# Reading a strongly acidic binding face: helix changes in a 75-residue minibinder

The surface covered by this binder is mostly strand and loop, and it is crowded with aspartate and glutamate. It belongs to a PepSY domain-containing protein from Corynebacterium, and the sequence used may be only one domain of that protein. The minibinder lays helix 1 and helix 3 across the acidic face. The structures and every effect on binding described here came out of a structure prediction model, not a laboratory experiment.

Target sequence: MTQSAPADNASGSDSTAATTTSQSDGTGSSDTAGSTGGTDSTGSSVDAAGALEAALDAKPGSYAVEVDEEDGRAWEITLVADGKGVEVTVDNATGEVTGEQSTDLDAEQREAPSVTAAEAVDAALAEKPGTLDSLDLDQDNGTIVWDATVIDGTREWDIVIDASSGDILRANQDD

Starting binder sequence: SALREYYIQKNKRIIRKTERYIAFLKELPRFRRRAEEIERVYEEAVRNLDSYEGRVRLARAWRAIKRLRILALAQ

In silico complex, binder last:
């Protein structure tokens, strides 16, 4: 019966078990470290930008070269830290880093791009609104690009972004 | 050979994602049989990446499993 308080959609913030808060009013504590701006806005999952922020904060001085949404459970963020590839797992529900492991890097990933992963996520979603599913730094015939996949329902968009300029080079519906 | 190893490295992200998506979809009863069918094509493709046909089959398996995953996530 909350007809006049649609912002009370946060009432679904009854993510009680994993959140570790009592319902008594842990709301004031939702500002704790370990969360990013996109966390728990509706009591649901962390978005790509939030996961990127969490991963980068966990590895100071790194840059991101891959973002993969893992089936509603986690984000896998590939960072380059001290010239080495590190795959960081961010829990989709909490925004917390839950794992980290070494990974190999492609040649194009060994130098930080002018357009950051976060900027590429924003550019892809501005071009095609939806949920970012993946983002990869790649090479397209000598050009360093970001390859993004954005999903909207059953619709799929593959978006290629110039990693130096941020220009959308192409956007194709792949369904 | 060396040529197959080259194409494995060139396609390492597609290979990794295809395997992850297959594993995910095999745990969903409604999608398991289709995922297993795609897995068989995928495995044959990887064994033959030194051939053009193998690389075409890899691309097809990747597209198919990516599509199937999107349908599963939309449920």
């Amino acid at each position: 019966m909350t007809q006049s308080a649609p912002a009370d959609n946060a009432s679904g913030s009854d993510s009680t078990a994993a959140t570790t808060t009592s319902q008594s009013d842990g709301t004031g504590s939702s500002d704790t470290a370990g969360s990013t701006g996109g966390t728990d806005s509706t009591g649901s999952s962390v978005d790509a930008a939030g996961a990127l922020e969490a991963a980068l904060d966990a590895k100071p001085g790194s840059y991101a070269v891959e973002v993969d949404e893992e089936d509603g459970r986690a984000w896998e963020i590939t960072l380059v830290a001290d010239g080495k590839g590190v795959e960081v797992t961010v829990d989709n529900a909490t925004g917390e880093v839950t794992g980290e492991q070494s990974t190999d890097l492609d040649a194009e990933q060994r130098e930080a791009p002018s357009v950051t992963a976060a900027e590429a996520v924003d550019a892809a979603l501005a071009e095609k609104p939806g949920t970012l599913d993946s983002l990869d730094l790649d090479q397209d015939n000598g050009t360093i690009v970001w390859d993004a996949t954005v999903i909207d329902g059953t619709r799929e968009w593959d978006i290629v972004i110039d990693a130096s300029s941020g220009d959308i080079l192409r956007a194709n519906q792949d369904d | 050979s060396a040529l197959r190893e080259y194409y494995i490295q060139k396609n390492k992200r597609i290979i990794r994602k295809t395997e992850r998506y297959i594993a995910f979809l095999k745990e969903l009863p409604r999608f398991r049989r289709r995922a297993e069918e795609i897995e068989r094509v995928y495995e044959e493709a990887v064994r033959n990446l030194d051939s053009y046909e193998g690389r075409v089959r890899l691309a097809r398996a990747w597209r198919a499993i990516k599509r199937l995953r999107i349908l599963a996530l939309a449920q």

In the starting model, the binder's helix 1 used K12, R13, R16, K17 and R20 to form salt bridges with target acids, including E66, D68, E70, D106 and D136. F24 packed on the target's D71. On helix 3, R63, K66, R67 and R69 met more target acids or backbone, while I70 and L71 supplied nonpolar contact around the target's T154. This design was the first baseline.

## Helix 3 over I151, T154 and E156

The first mutant carried a single change on helix 3, I70R. It ranked worse than the baseline. I70 had packed against the target's I151, T154 and E156, and the model could not place R70 with confidence. A likely reason is that a large charged side chain was a poor substitute for a nonpolar one beside I151. The baseline kept I70.

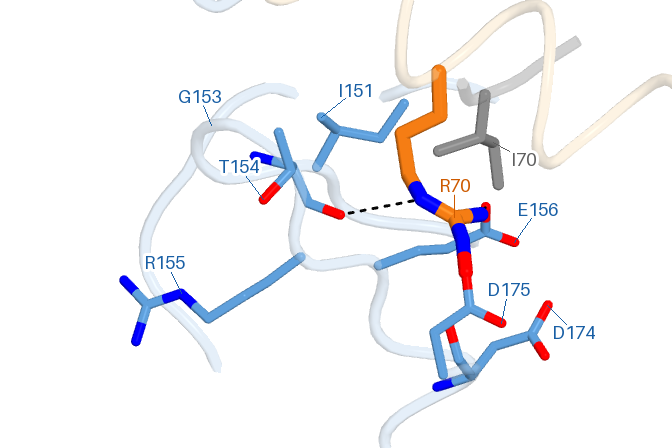
Close-up of I70R, with the old side chain in gray, the new one in orange and target residues, including I151, T154 and E156, in blue. In every panel, a dashed line is a polar contact in that particular model; some don't hold up in repeat predictions, and the text doesn't count them.

The next mutant combined R13F on helix 1 with R67K and R69H on helix 3. Predicted affinity decreased sharply. R13 had bridged several target acids, among them E66, D106 and D136; R67 had bonded to the backbone of T154 and packed on D175; R69 had held E69, D71 and D133. None of the three replacements was placed reliably. Losing positive charge at 13 probably hurt against so many acids, but the three effects could not be separated. The baseline stayed as it was.

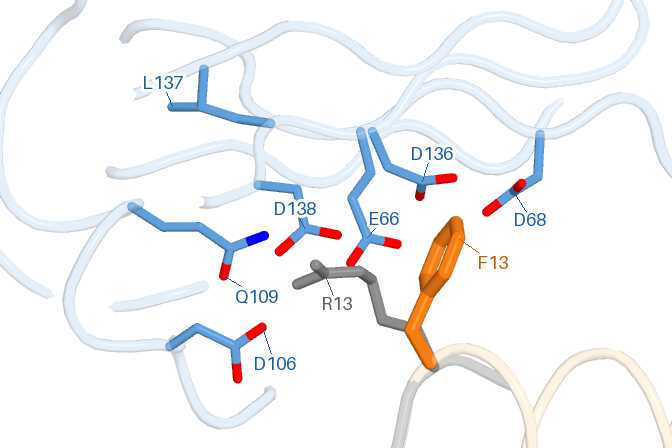
Close-up of R13F laid onto the earlier design's pose, with the target's E66, D106, D136 and D138 among the residues drawn.

Another triple mutant brought together R20A, R69S and I70V. It was predicted to be severely damaging. In the baseline, R20 paired with the target's E70, R69 held E69, D71 and D133, and I70 covered I151, T154 and E156. The new side chains had no dependable position in the model. Two positive charges facing acids were gone, a plausible cause, though the share owed to the mild I70V trim remained unknown. None of these changes was carried forward.

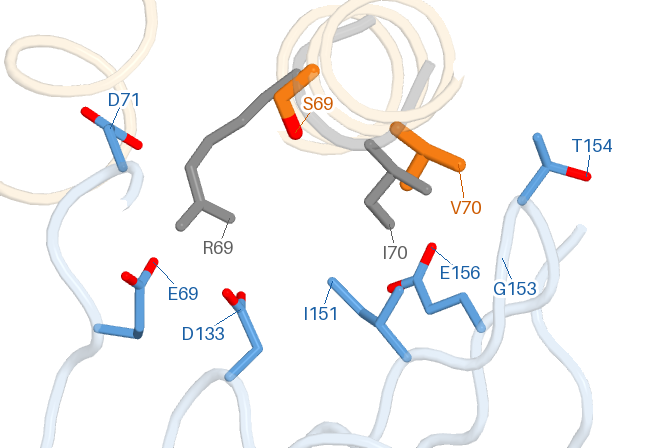
Close-up of R69S and I70V laid onto the earlier design's pose, with the target's E69, D71, D133, I151, T154 and E156 among the residues drawn.

L71E was tested alone, one position along helix 3 from I70. It ranked worse. L71 had packed on the target's T154, whereas E71 held no stable contact. Nearby, R67 switched its bond from the backbone of T154 to that of D175, and R69 stopped packing on D71; R20 did gain a salt bridge with E76. The likely problem was a negative charge added to a binder facing a negative surface. L71 remained in the baseline.

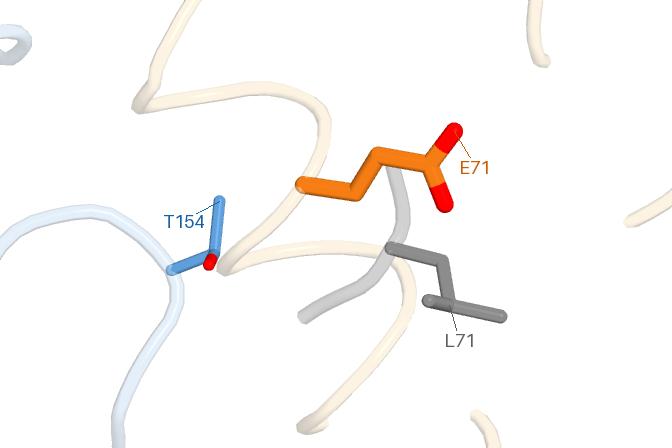
Close-up of L71E beside the target's T154.

## The acidic strand and D71

W62Y changed a helix 3 residue that had no steady contact with the target. This mutant ranked better and became the new baseline. Y62 did not touch the target either, so any benefit had to be indirect. K66 gained a hydrogen bond to the target's T149, while R69 lost its packing on D71 but kept its salt bridges. Those shifts did not fully explain the result. Every mutant that followed carried Y62.

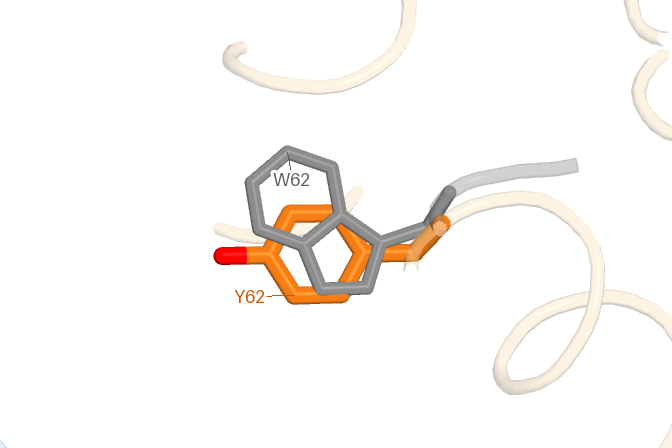
Close-up of W62Y, where no target residue is close enough to be drawn.

On helix 1, K17N was the only change in the next mutant. Predicted affinity fell by a large margin. K17 had formed salt bridges with the target's D68 and D136, on two different strands, and the model gave no trustworthy placement for N17. Asparagine is polar but uncharged, so the loss of both charge pairs was the probable cause. The baseline retained K17.

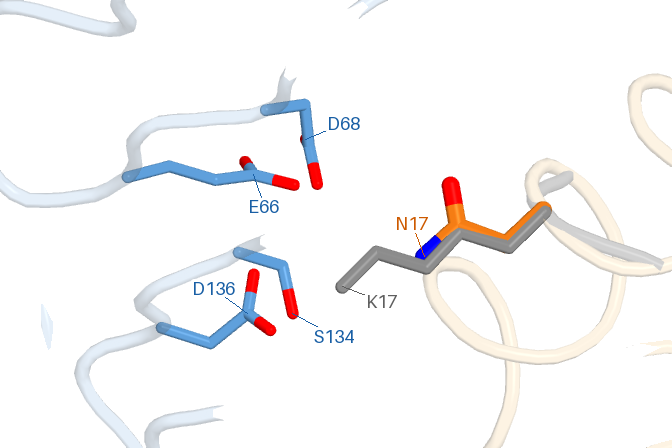
Close-up of K17N laid onto the earlier design's pose, with the target's D68 and D136 among the residues drawn.

R69K kept a positive charge on helix 3. Even so, the change was predicted to be highly damaging. R69 had bonded to the backbone of the target's E69 and formed salt bridges with E69, D71 and D133. K69 still paired with E69 and D133, but lost D71 and the backbone bond. Charge alone therefore seemed insufficient here, perhaps because arginine can make more hydrogen bonds than lysine. R69 was kept.

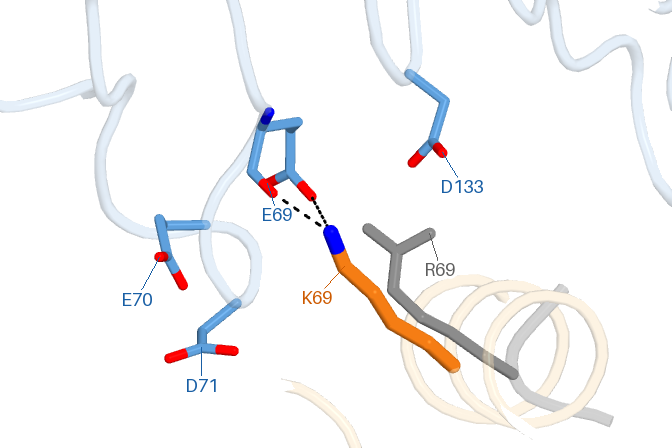
Close-up of R69K near the target's E69, E70, D71 and D133.

A further mutant joined R16K and F24I on helix 1 with I70Q on helix 3. It ranked far worse. R16 had paired with the target's E66 and D68, F24 had packed on D71, and I70 had covered I151, T154 and E156. All three replacements lacked a confident position. I70Q put a polar group where a nonpolar one had packed, which may have contributed, but the mutant could not assign blame. The baseline was unchanged.

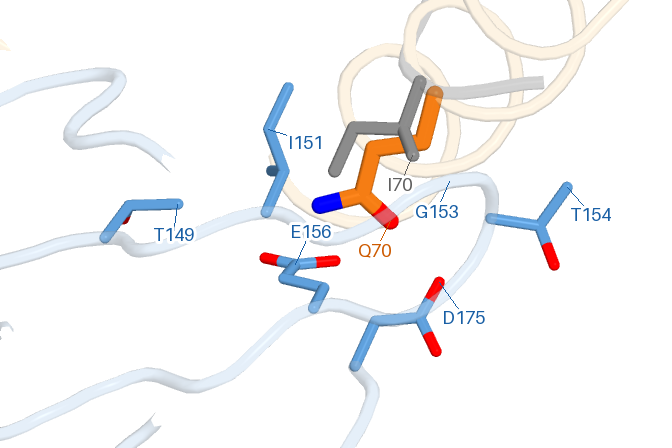
Close-up of I70Q laid onto the earlier design's pose, with the target's I151, T154 and E156 among the residues drawn.

F24H examined position 24 by itself. It was predicted to diminish binding greatly. F24 had packed on the target's D71, and H24 was not confidently placed. Histidine is aromatic too, but smaller and more polar, so the loss of greasy bulk was a reasonable explanation. F24 stayed.

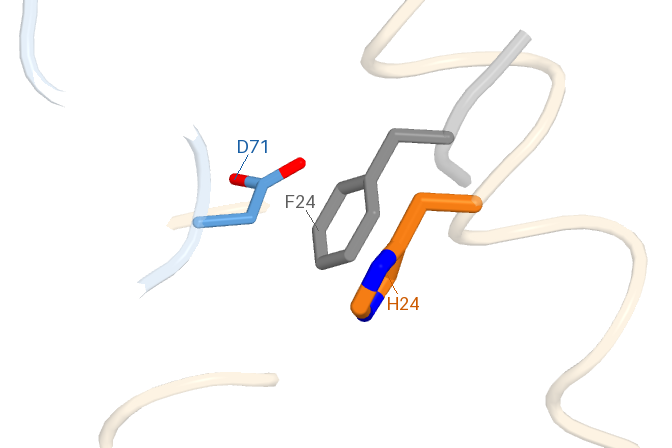
Close-up of F24H beside the target's D71.

## The D136 strand and the C-terminal acids

K17R returned to helix 1 with a swap of one positive residue for another. It was predicted to be tolerated, ranking about level with the baseline. R17 reproduced both of K17's salt bridges, to the target's D68 and D136, while the neighboring R13 lost its pairing with E108. Set beside K17N, this suggested that positive charge mattered more at 17 than the choice between lysine and arginine. With no clear gain, the change was not adopted at this point.

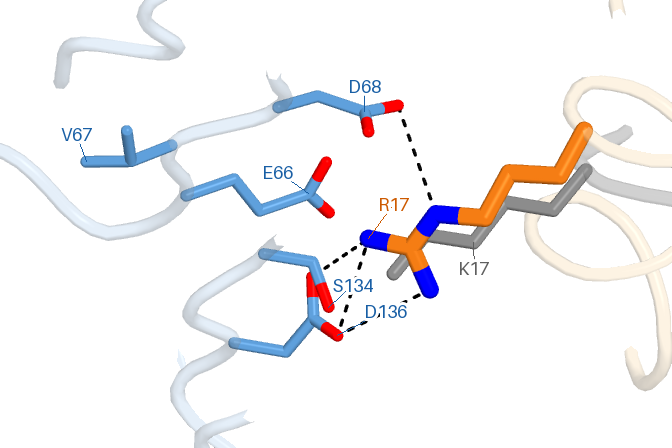
Close-up of K17R, with the target's E66, D68 and D136 among the residues drawn.

R67Q removed a charge on helix 3, near the end of the target chain. The mutant ranked worse. R67 had bonded to the backbone of T154 and both packed on and paired with D175; Q67 only grazed D174 and D175. K66 picked up a salt bridge with D174 but gave up its links to T149 and D158. Glutamine's lack of charge probably weakened the hold on this acidic tail. R67 remained.

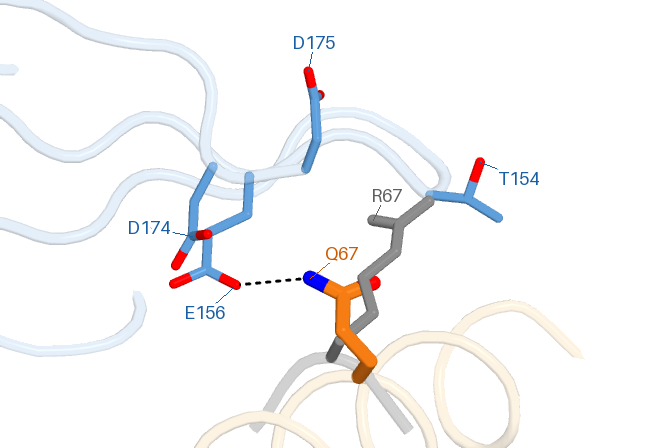
Close-up of R67Q near the target's T154, E156, D174 and D175.

The next mutant paired F24Y on helix 1 with R63N and R69Y on helix 3. Predicted affinity decreased heavily. F24 had packed on the target's D71, R63 had made only slight contact with D174, and R69 had bridged E69, D71 and D133. No replacement settled into a confident position. Removing the charge at 69 was a likely contributor, given how poorly even R69K had ranked, but F24Y and R63N could not be judged separately. The baseline carried on unaltered.

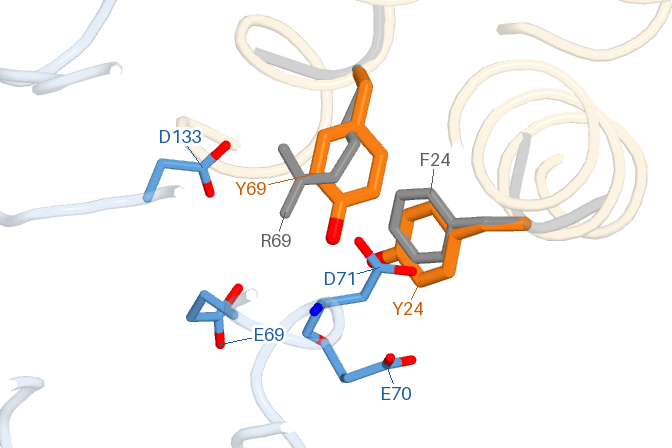
Close-up of R69Y and F24Y laid onto the earlier design's pose, near the target's E69, E70, D71 and D133.

R63K, R67V and R69N were then changed together along helix 3. This combination was predicted to be severely damaging. R67's contacts with the target's T154 and D175 and R69's with E69, D71 and D133 had no confident replacement. R63K preserved charge at a position that had scarcely met D174, while the other two changes removed it, so those were the likelier source of trouble. All three arginines were retained.

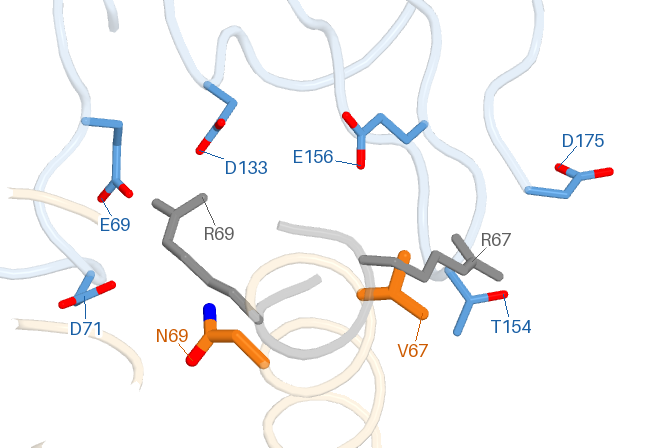
Close-up of R69N and R67V, with the target's E69, D71, D133, T154 and D175 among the residues drawn.

R69H, seen earlier within a triple mutant, was now tested alone. It still ranked far worse. The bond to the backbone of E69 and the salt bridges with E69, D71 and D133 were not confidently replaced. Histidine is shorter than arginine and mostly uncharged at neutral pH, which fits the loss. R69 stayed in the baseline.

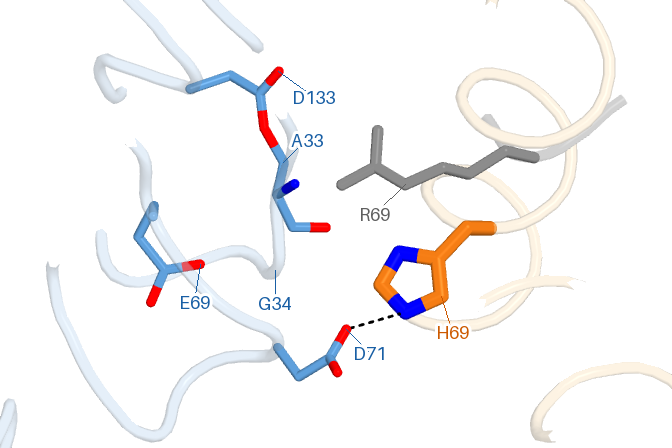
Close-up of R69H, with the target's A33, G34, E69, D71 and D133 drawn.

## Helix 1 against D68, D136 and E87

K17R came back alongside A59E and R60L on helix 3. Together they were predicted to be advantageous, and all three joined the baseline. R17 again paired with the target's D68 and D136. Neither position 59 nor position 60 had a steady target contact before or after. R13 gained a salt bridge with D136 and lost one with E108. Since K17R alone had been neutral, the gain seemed to depend on A59E, R60L or the combination, and the contacts did not show which.

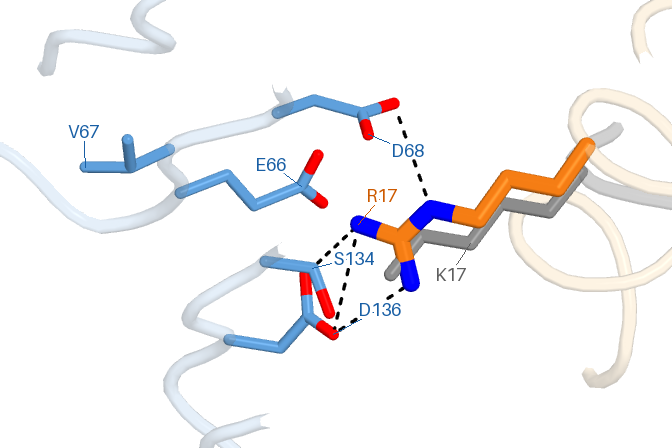
Close-up of K17R, with the target's E66, D68 and D136 among the residues drawn.

The following mutant combined R16K on helix 1, R30E on helix 2 and L71I on helix 3. It ranked better than the baseline, which took on all three changes. K16 traded R16's partners, the target's E66 and D68, for E76 and E87. Position 30 touched nothing on the target in either form, and I71 met T154 more lightly than L71 had. Elsewhere, R67 gained a salt bridge with E156 and A74 packed on G153, while K66 lost its packing on E156. The new contacts may have helped, but no single change could be credited.

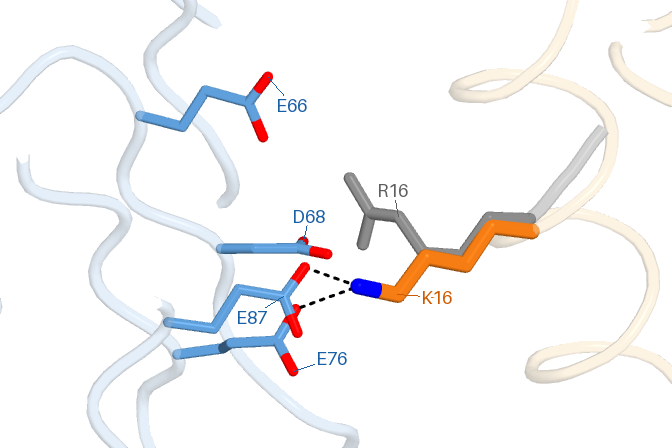
Close-up of R16K near the target's E66, D68, E76 and E87.

## The resulting design

This last baseline was the best design overall, and it was predicted to bind far better than the starting one. It carried R16K, K17R, R30E, A59E, R60L, W62Y and L71I.

Final binder sequence: SALREYYIQKNKRIIKRTERYIAFLKELPEFRRRAEEIERVYEEAVRNLDSYEGRVRLELAYRAIKRLRIIALAQ

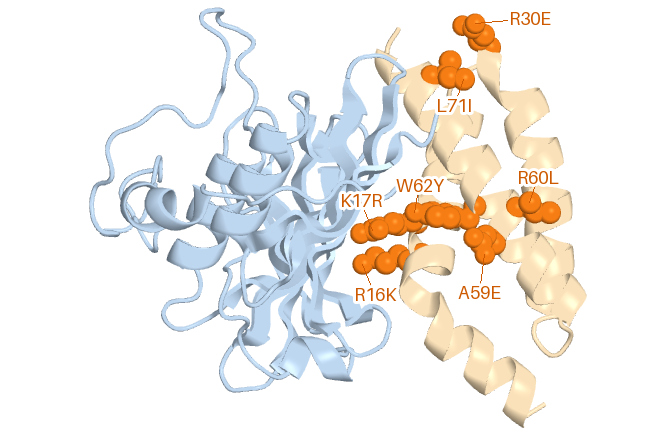
The whole final complex, with the target in pale blue, the binder in pale orange and the side chains that differ from the start as orange spheres.

## What this target wants from a binder

The predictions favored a positively charged binder face with a few nonpolar anchors. R69 was the clearest requirement: lysine and histidine each ranked far worse alone, and no combination that replaced this arginine did well. Position 17 needed positive charge, as either lysine or arginine, to meet the target's D68 and D136. R67 was better kept than exchanged for glutamine. R13 and R20 made sensible charge pairs, but were replaced only within combinations, so their individual weight stayed uncertain. At 16, lysine appeared in one poor combination and one good one, which left it acceptable in the right context.

F24 was best left as phenylalanine over the target's D71, with histidine clearly disfavored. I70 suited the patch around I151 and T154, where arginine ranked worse and valine and glutamine appeared only in failed combinations. At 71, the predictions disfavored glutamate, while isoleucine was compatible with a gain.

The main things to avoid were negative charge facing this acidic surface and the loss of arginine at 69. Away from the interface, W62Y showed that a residue without target contact could still shift the prediction, for reasons the contacts did not reveal.